Biochemist: A histidine that relays a phosphoryl group during sugar uptake marks this site on our target, the phosphocarrier protein HPr of Enterococcus faecalis.

HPr reads: MEKKEFHIVAETGIHARPATLLVQTASKFNSDINLEYKGKSVNLKSIMGVMSLGVGQGSDVTITVDGADEAEGMAAIVETLQKEGLAE

The starting minibinder, 77 residues long, reads: GPSANFFGKSPAEWLRILRAERPDLAEAFKEIKRETGDIDLVRRMIDDLKKEAGYEEIAELLDEILEEVLNDEDENQ

The two are predicted to dock like this:
């Protein structure tokens, strides 16, 4: 299991566009992938789940990737977060 | 309640949110298509929503956005 914490820096937080791009990235992998915020956990392969968390600027979130491709999955998620300017 | 309220939001609330976010959704769909040549994520999301009672309008909205992107992915989105 790969587990990492991220500090969200995007002014709009994780709204529709970044949520969709994260879900697309996560959906490429067979691992179980979850996004946790304020004690709530959602499947990072669900766009409505991700949008429902209400992750805003300055939030700390945890992503877990658990499966055979977990290393590749986490690396891709980190790349997407950086490329989209979502997290440091 | 039963599956009618995705993540504590009603279908009407989701429809309003997604309509307000429509330009961002269109841009995301264009980026996915450009990068992968494949929109399976979006089609799967639409299919899943068609299975939920009360979410047909949301599925229709997403399908409209997808069709616009597929037919004319030009610069004015």
């Amino acid at each position: 299991m790969e587990k990492k914490e991220f500090h969200i820096v995007a002014e709009t937080g994780i709204h529709a566009r970044p949520a969709t791009l994260l879900v697309q990235t996560a959906s490429k992998f067979n691992s179980d992938i979850n996004l946790e915020y304020k004690g709530k956990s959602v499947n990072l392969k669900s766009i409505m789940g991700v949008m429902s968390l209400g992750v805003g600027q300055g939030s700390d979130v945890t992503i877990t990737v658990d499966g055979a491709d977990e290393a590749e999955g986490m690396a891709a998620i980190v790349e997407t977060l950086q490329k989209e300017g979502l997290a440091e | 309640g039963p599956s009618a309220n995705f993540f504590g939001k009603s279908p009407a609330e989701w429809l309003r949110i997604l309509r307000a976010e429509r330009p961002d959704l269109a841009e995301a769909f264009k980026e996915i298509k450009r990068e992968t040549g494949d929109i399976d994520l979006v089609r799967r999301m639409i299919d899943d929503l068609k299975k939920e009672a009360g979410y047909e309008e949301i599925a229709e909205l997403l399908d409209e956005i997808l069709e616009e992107v597929l037919n004319d992915e030009d610069e004015n989105q």

Structural biologist: Every structure and outcome here comes from comparing computed models, with nothing measured. Each trial makes swaps in the best binder so far, the template.

Biochemist: What comes of Ile17 to Phe, Ala28 to Met and Ile32 to Gln, in helix 1?

Structural biologist: The variant underperforms in silico. Neither it nor the start has a reliable placement on HPr, so contacts cannot say why.

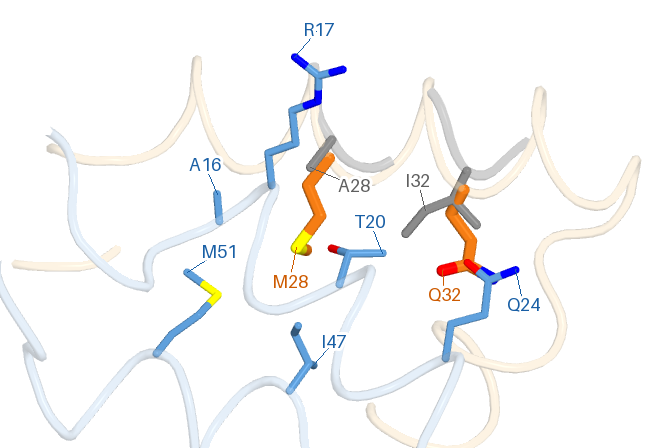
Ala28 to Met and Ile32 to Gln near HPr's Thr20 and Gln24, old binder overlaid on the new pose, with old side chains gray, new ones orange and target residues blue. Each close-up shows one of several predicted models, with close polar atoms joined by dashes; a bond that most other predictions lack is treated as absent in the text.

Biochemist: And Leu41 to Val in helix 2, with Asp74 to Glu in a loop?

Structural biologist: The prediction is about level. Both swaps are conservative, the placement stays uncertain, and the start remains the template.

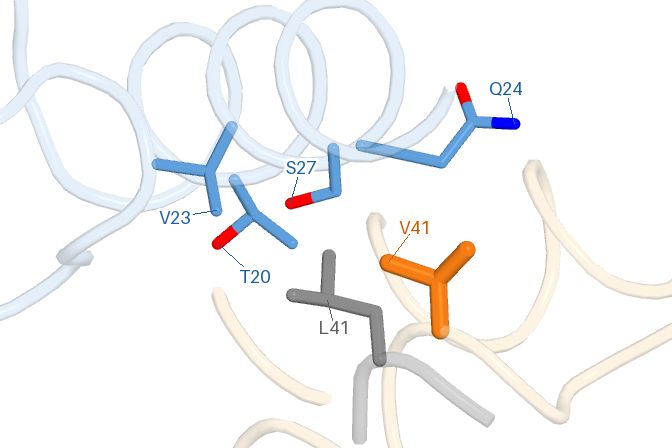
Leu41 to Val beside HPr's Val23, Gln24 and Ser27.

Biochemist: What about Phe7 to Thr in the opening loop and Leu25 to His in helix 1?

Structural biologist: That pair underperforms in silico. Both give up hydrophobic surface, but there are no trustworthy contacts to interpret.

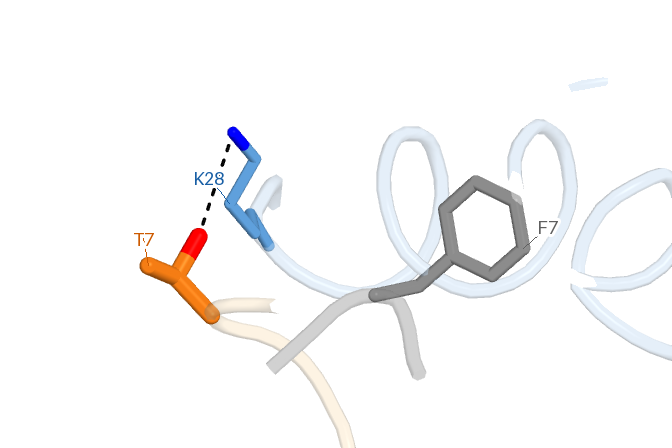
Phe7 to Thr near HPr's Lys28, old binder overlaid on the new pose.

Biochemist: And Phe7 to Tyr, with Leu18 to Phe in helix 1?

Structural biologist: The modelled interface improves, making this the template. The binder now has a defined position: Tyr7 lies against HPr's Val42, Met48, Gly49 and Ser52, and Phe18 against HPr's Ile47 and Met48. Aromatic rings plausibly suit this largely nonpolar patch, though neither swap is tested alone.

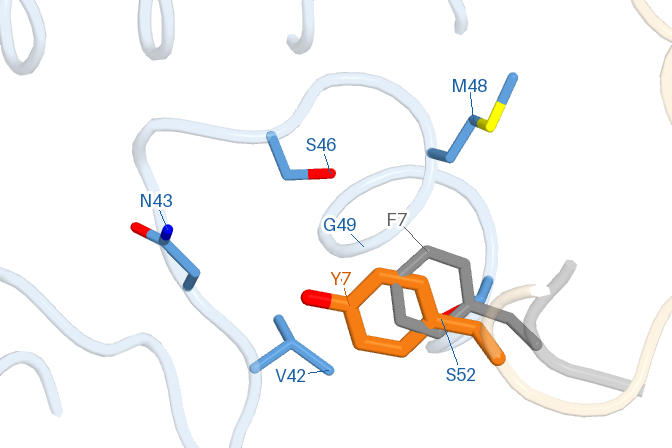
Phe7 to Tyr among HPr's Val42, Met48, Gly49 and Ser52.

Biochemist: How about Phe6 to Ile in the loop, with Ala26 to Lys and Ala28 to Gly in helix 1?

Structural biologist: This far outperforms the template in silico, and all three carry forward. Ile6 keeps the contact with HPr's Met48, while binder position 26 still has no steady partner. Gly28 only grazes HPr's Arg17, Thr20 and Leu21, where alanine rested against the first two. Losing that methyl may let the helix settle differently, since the binder's Lys9 and Glu21 now reach HPr's Ser52 and Met51, respectively. Tyr7 also gains a hydrogen bond to HPr's Asn43 backbone.

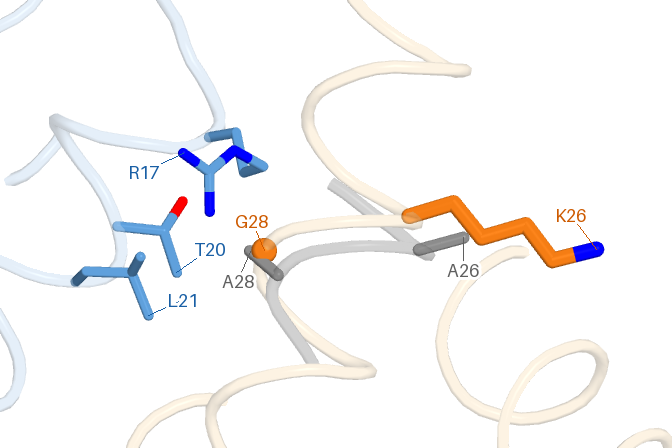
Ala28 to Gly and Ala26 to Lys, with HPr's Arg17, Thr20 and Leu21.

Biochemist: And Asn5 to Glu in the loop, Leu41 to Val, and Ile58 to Ala in helix 3?

Structural biologist: The modelled interface improves, giving a new template. Binder position 5 stays unengaged, Val41 only brushes HPr's Val23 and Gln24, where leucine packed, and Ala58 lets go of HPr's Met48. Elsewhere, Tyr7 loses its bond to HPr's Asn43, but Glu21 bonds to HPr's Ala16 backbone and Leu25 meets HPr's Met51. The benefit may therefore be indirect.

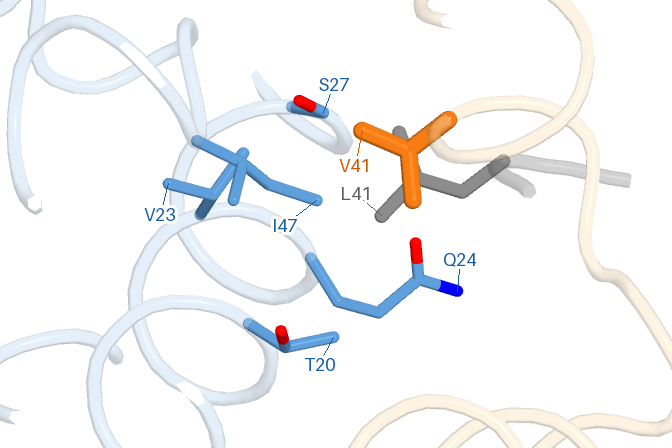
Leu41 to Val near HPr's Val23, Gln24 and Ser27.

Biochemist: What happens with Gly28 to Asn, Phe29 to His and Ile32 to Ser, along helix 1?

Structural biologist: The modelled interface deteriorates sharply, and the placement becomes uncertain. The template's Phe29 and Ile32 cover HPr's Thr20, with Ile32 extending to HPr's Leu21 and Gln24. Polar replacements probably cover this helix poorly, and Asn28 may crowd it.

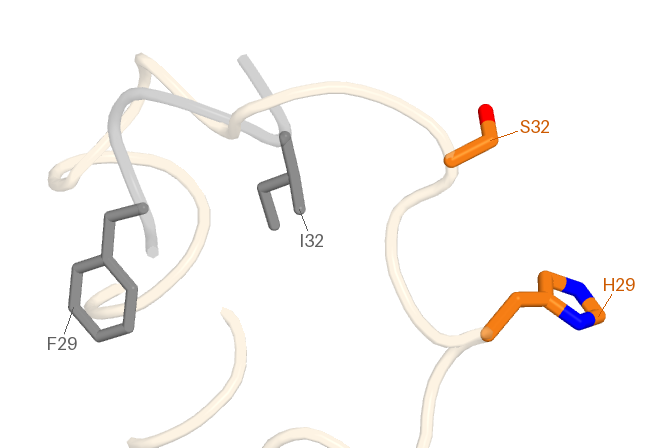
Ile32 to Ser and Phe29 to His, old binder overlaid on the new pose.

Biochemist: And Asp24 to Gln and Glu31 to Phe in helix 1, with Met45 to Tyr in helix 2?

Structural biologist: They underperform badly in silico. Gln24 keeps aspartate's hydrogen bonds to the backbone of HPr's Ala16 and Arg17. Phe31 stays on HPr's Leu21 and removes a negative charge near its Glu84. Tyr45 still meets HPr's Ile47 but trades packing on its Met48 for a backbone bond. That trade may hurt, but the contacts hardly explain so large a drop.

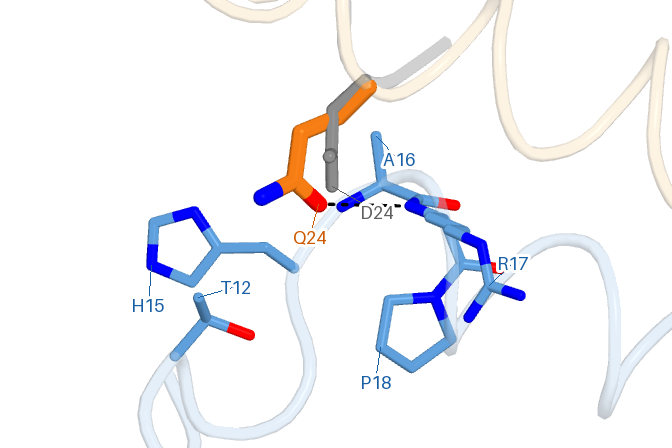
Asp24 to Gln beside HPr's His15, Ala16 and Arg17.

Biochemist: What of Ile6 to Ala and Lys9 to Leu in the loop, with Glu31 to Arg?

Structural biologist: The modelled interface deteriorates greatly, leaving no dependable arrangement. The original residues touch HPr's Met48, Ser52 and Leu21, respectively. Arginine might suit HPr's nearby Glu84, but any benefit seems outweighed, perhaps by lost loop packing.

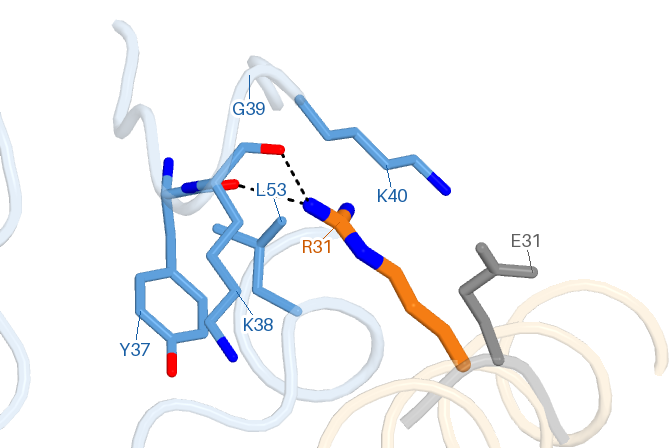
Glu31 to Arg near HPr's Tyr37 and Lys40, old binder overlaid on the new pose.

Biochemist: And Glu31 to Tyr with Val41 to Leu?

Structural biologist: This trial underperforms in silico. Tyr31 stays against HPr's Leu21 and hydrogen-bonds to its Glu84, while Leu41 rests on HPr's Gln24. However, the binder's Glu21 and Asp24 both lose their bonds to HPr's Ala16 backbone, which may cost more.

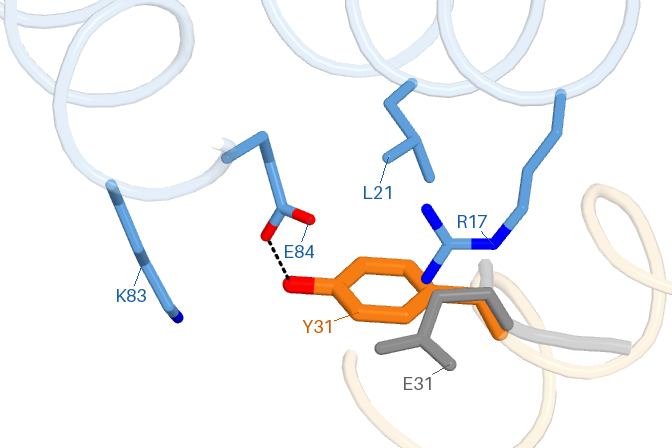
Glu31 to Tyr beside HPr's Leu21, Lys83 and Glu84.

Biochemist: How do Trp14 to Phe, Asp24 to Gln and Glu31 to Trp fare, all in helix 1?

Structural biologist: They heavily underperform in silico, with no convincing placement. The template's Trp14 spans HPr's Met48, Met51 and Ser52. A smaller ring may leave that patch underfilled, although the other swaps could contribute.

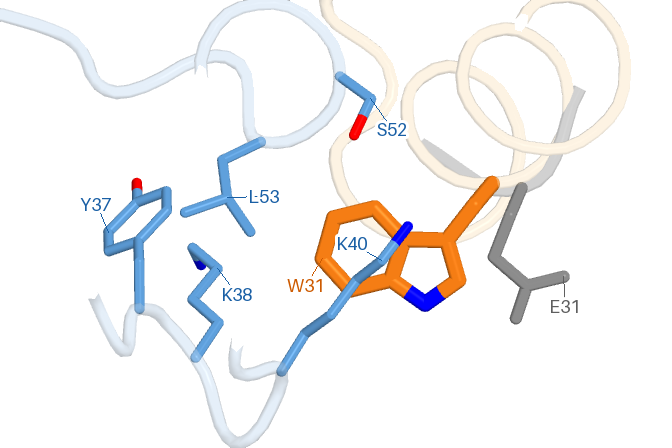
Glu31 to Trp near HPr's Tyr37 and Leu53, old binder overlaid on the new pose.

Biochemist: And Ile6 to Thr, Ile17 to Val, and Asp38 to His in the loop after helix 1?

Structural biologist: The modelled interface deteriorates steeply. Thr6 loses hold of HPr's Met48, Val17 skims HPr's Met51 as before, and His38 gives up a faint contact with HPr's Gln24. The binder's Tyr7 and Lys9 also shed contacts, suggesting that a sizeable hydrophobic residue at position 6 steadies the loop.

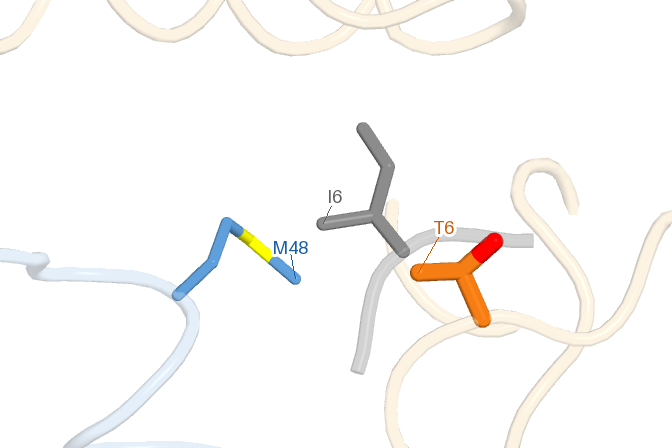
Ile6 to Thr with HPr's Met48.

Biochemist: What about Asp24 to Tyr with Val41 to Asp?

Structural biologist: The pair underperforms in silico. Asp41 gains a hydrogen bond to HPr's Gln24 and a salt bridge with its Lys28. Tyr24 lies against HPr's His15, Ala16 and Arg17 but lacks aspartate's backbone bonds. A carboxylate probably fits better because a target helix begins here, exposing backbone NH groups.

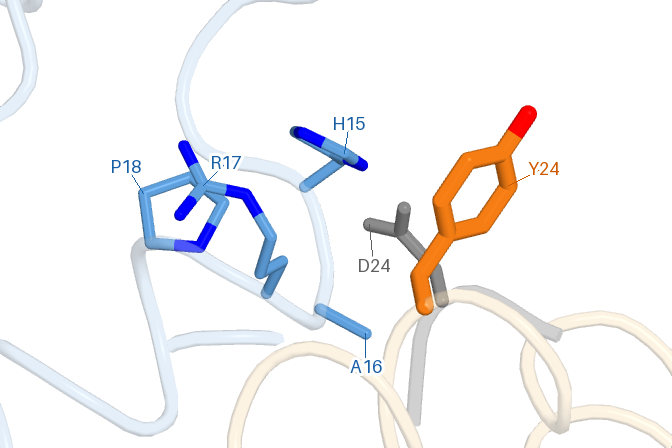
Asp24 to Tyr beside HPr's His15, Ala16 and Arg17.

Biochemist: And Tyr7 to Ser, Asp24 to Glu and Gly28 to Gln?

Structural biologist: Here the modelled interface deteriorates severely, and the binder's position is unresolved. Serine is probably too small for tyrosine's patch around HPr's Met48 and Gly49, while the longer Glu24 and Gln28 may fit poorly near HPr's Arg17.

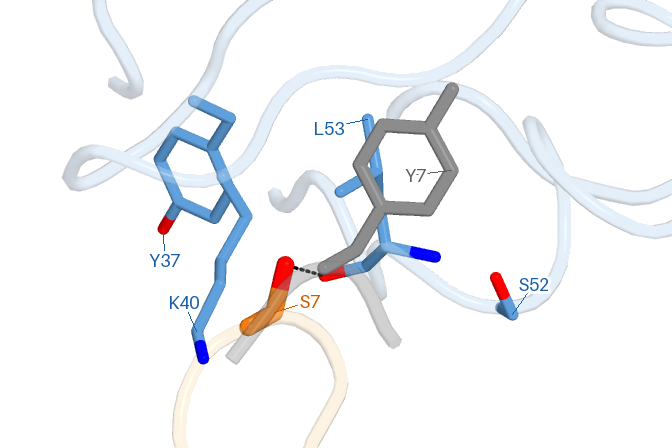
Tyr7 to Ser near HPr's Lys40 and Ser52, old binder overlaid on the new pose.

Biochemist: What follows from Phe18 to Arg, Glu21 to Asn and Asp24 to Gln, in helix 1?

Structural biologist: The variant underperforms by a wide margin in silico and cannot be placed reliably. It puts a charge where Phe18 meets HPr's Met48 and Met51, and neutralizes both acids that bond to HPr's Ala16 backbone. Either could be costly.

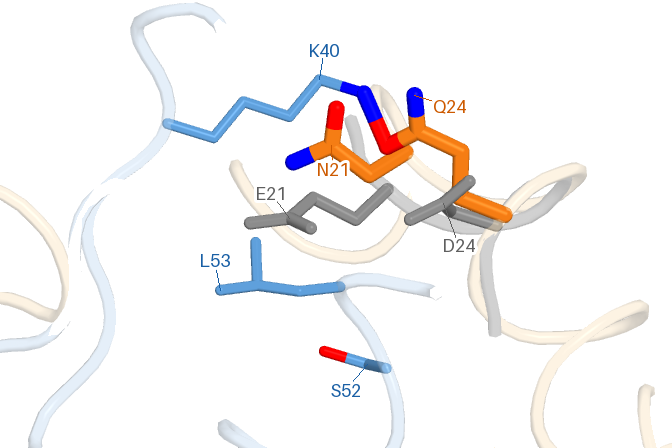
Asp24 to Gln and Glu21 to Asn near HPr's Lys40 and Ser52, old binder overlaid on the new pose.

Biochemist: And Ser3 to Lys in the loop, with Tyr7 to Ser and Glu21 to Asn?

Structural biologist: The modelled interface deteriorates greatly. Binder position 3 remains unengaged, Ser7 merely skims tyrosine's patch, and Asn21 touches HPr's Ala16 without bonding to it. Asp24 also loses its bonds to HPr's backbone, so both packing and polar anchoring appear to suffer.

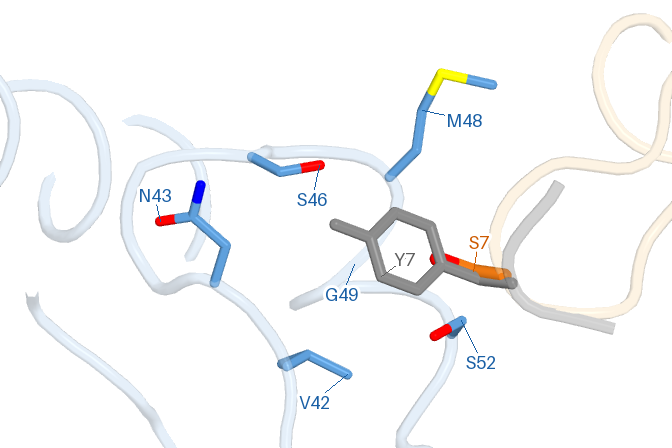
Tyr7 to Ser with HPr's Val42, Met48, Gly49 and Ser52.

Biochemist: How about Lys9 to Tyr, Phe18 to Leu, and Asp48 to Glu in helix 2?

Structural biologist: They strongly underperform in silico, with no credible placement. The template's Asp48 has no stable partner, so the likelier causes are losing Phe18's ring against HPr's Met48 and Met51, or replacing Lys9 beside HPr's Ser52.

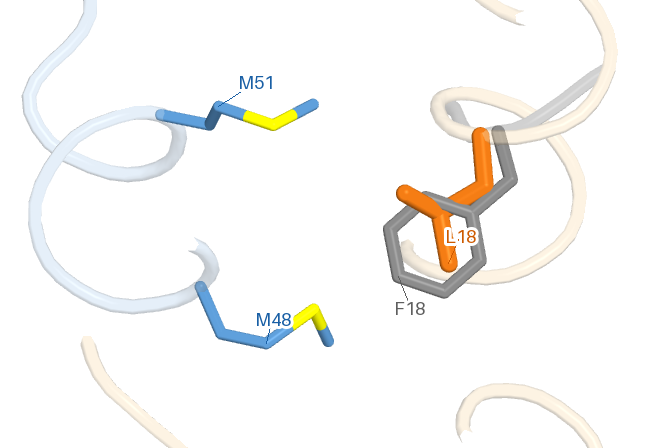
Phe18 to Leu with HPr's Met48 and Met51.

Biochemist: Which design comes out best?

Structural biologist: The template from the sixth trial, which far outperforms the start in silico and has a confidently predicted interface. It carries Asn5 to Glu, Phe6 to Ile, Phe7 to Tyr, Leu18 to Phe, Ala26 to Lys, Ala28 to Gly, Leu41 to Val and Ile58 to Ala.

It reads: GPSAEIYGKSPAEWLRIFRAERPDLKEGFKEIKRETGDIDVVRRMIDDLKKEAGYEEAAELLDEILEEVLNDEDENQ

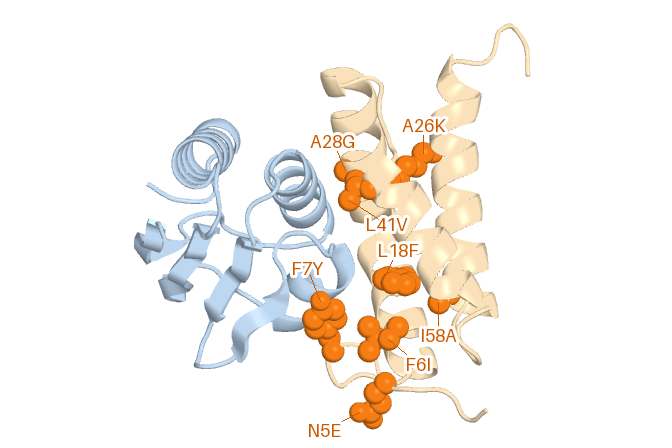
The whole final complex, HPr pale blue and binder pale orange, with side chains that differ from the start as orange spheres.

Biochemist: So what does HPr want from a binder?

Structural biologist: The swaps come in groups, so individual preferences are inferred. The predictions favor hydrophobic cover around HPr's Met48 and Met51, from the binder's aromatic Tyr7, Trp14 and Phe18, supported by Ile6, Leu25, Met45 and Leu49. They favor the binder's acidic Glu21 and Asp24 bonding to the backbone just past HPr's His15. Along HPr's helix from Arg17 to Gln24, they favor a tiny residue at binder position 28 and nonpolar ones at 29 and 32.

They disfavor shrinking the aromatic anchors, making the hydrophobic contacts polar, and giving up those backbone bonds for new contacts at the rim.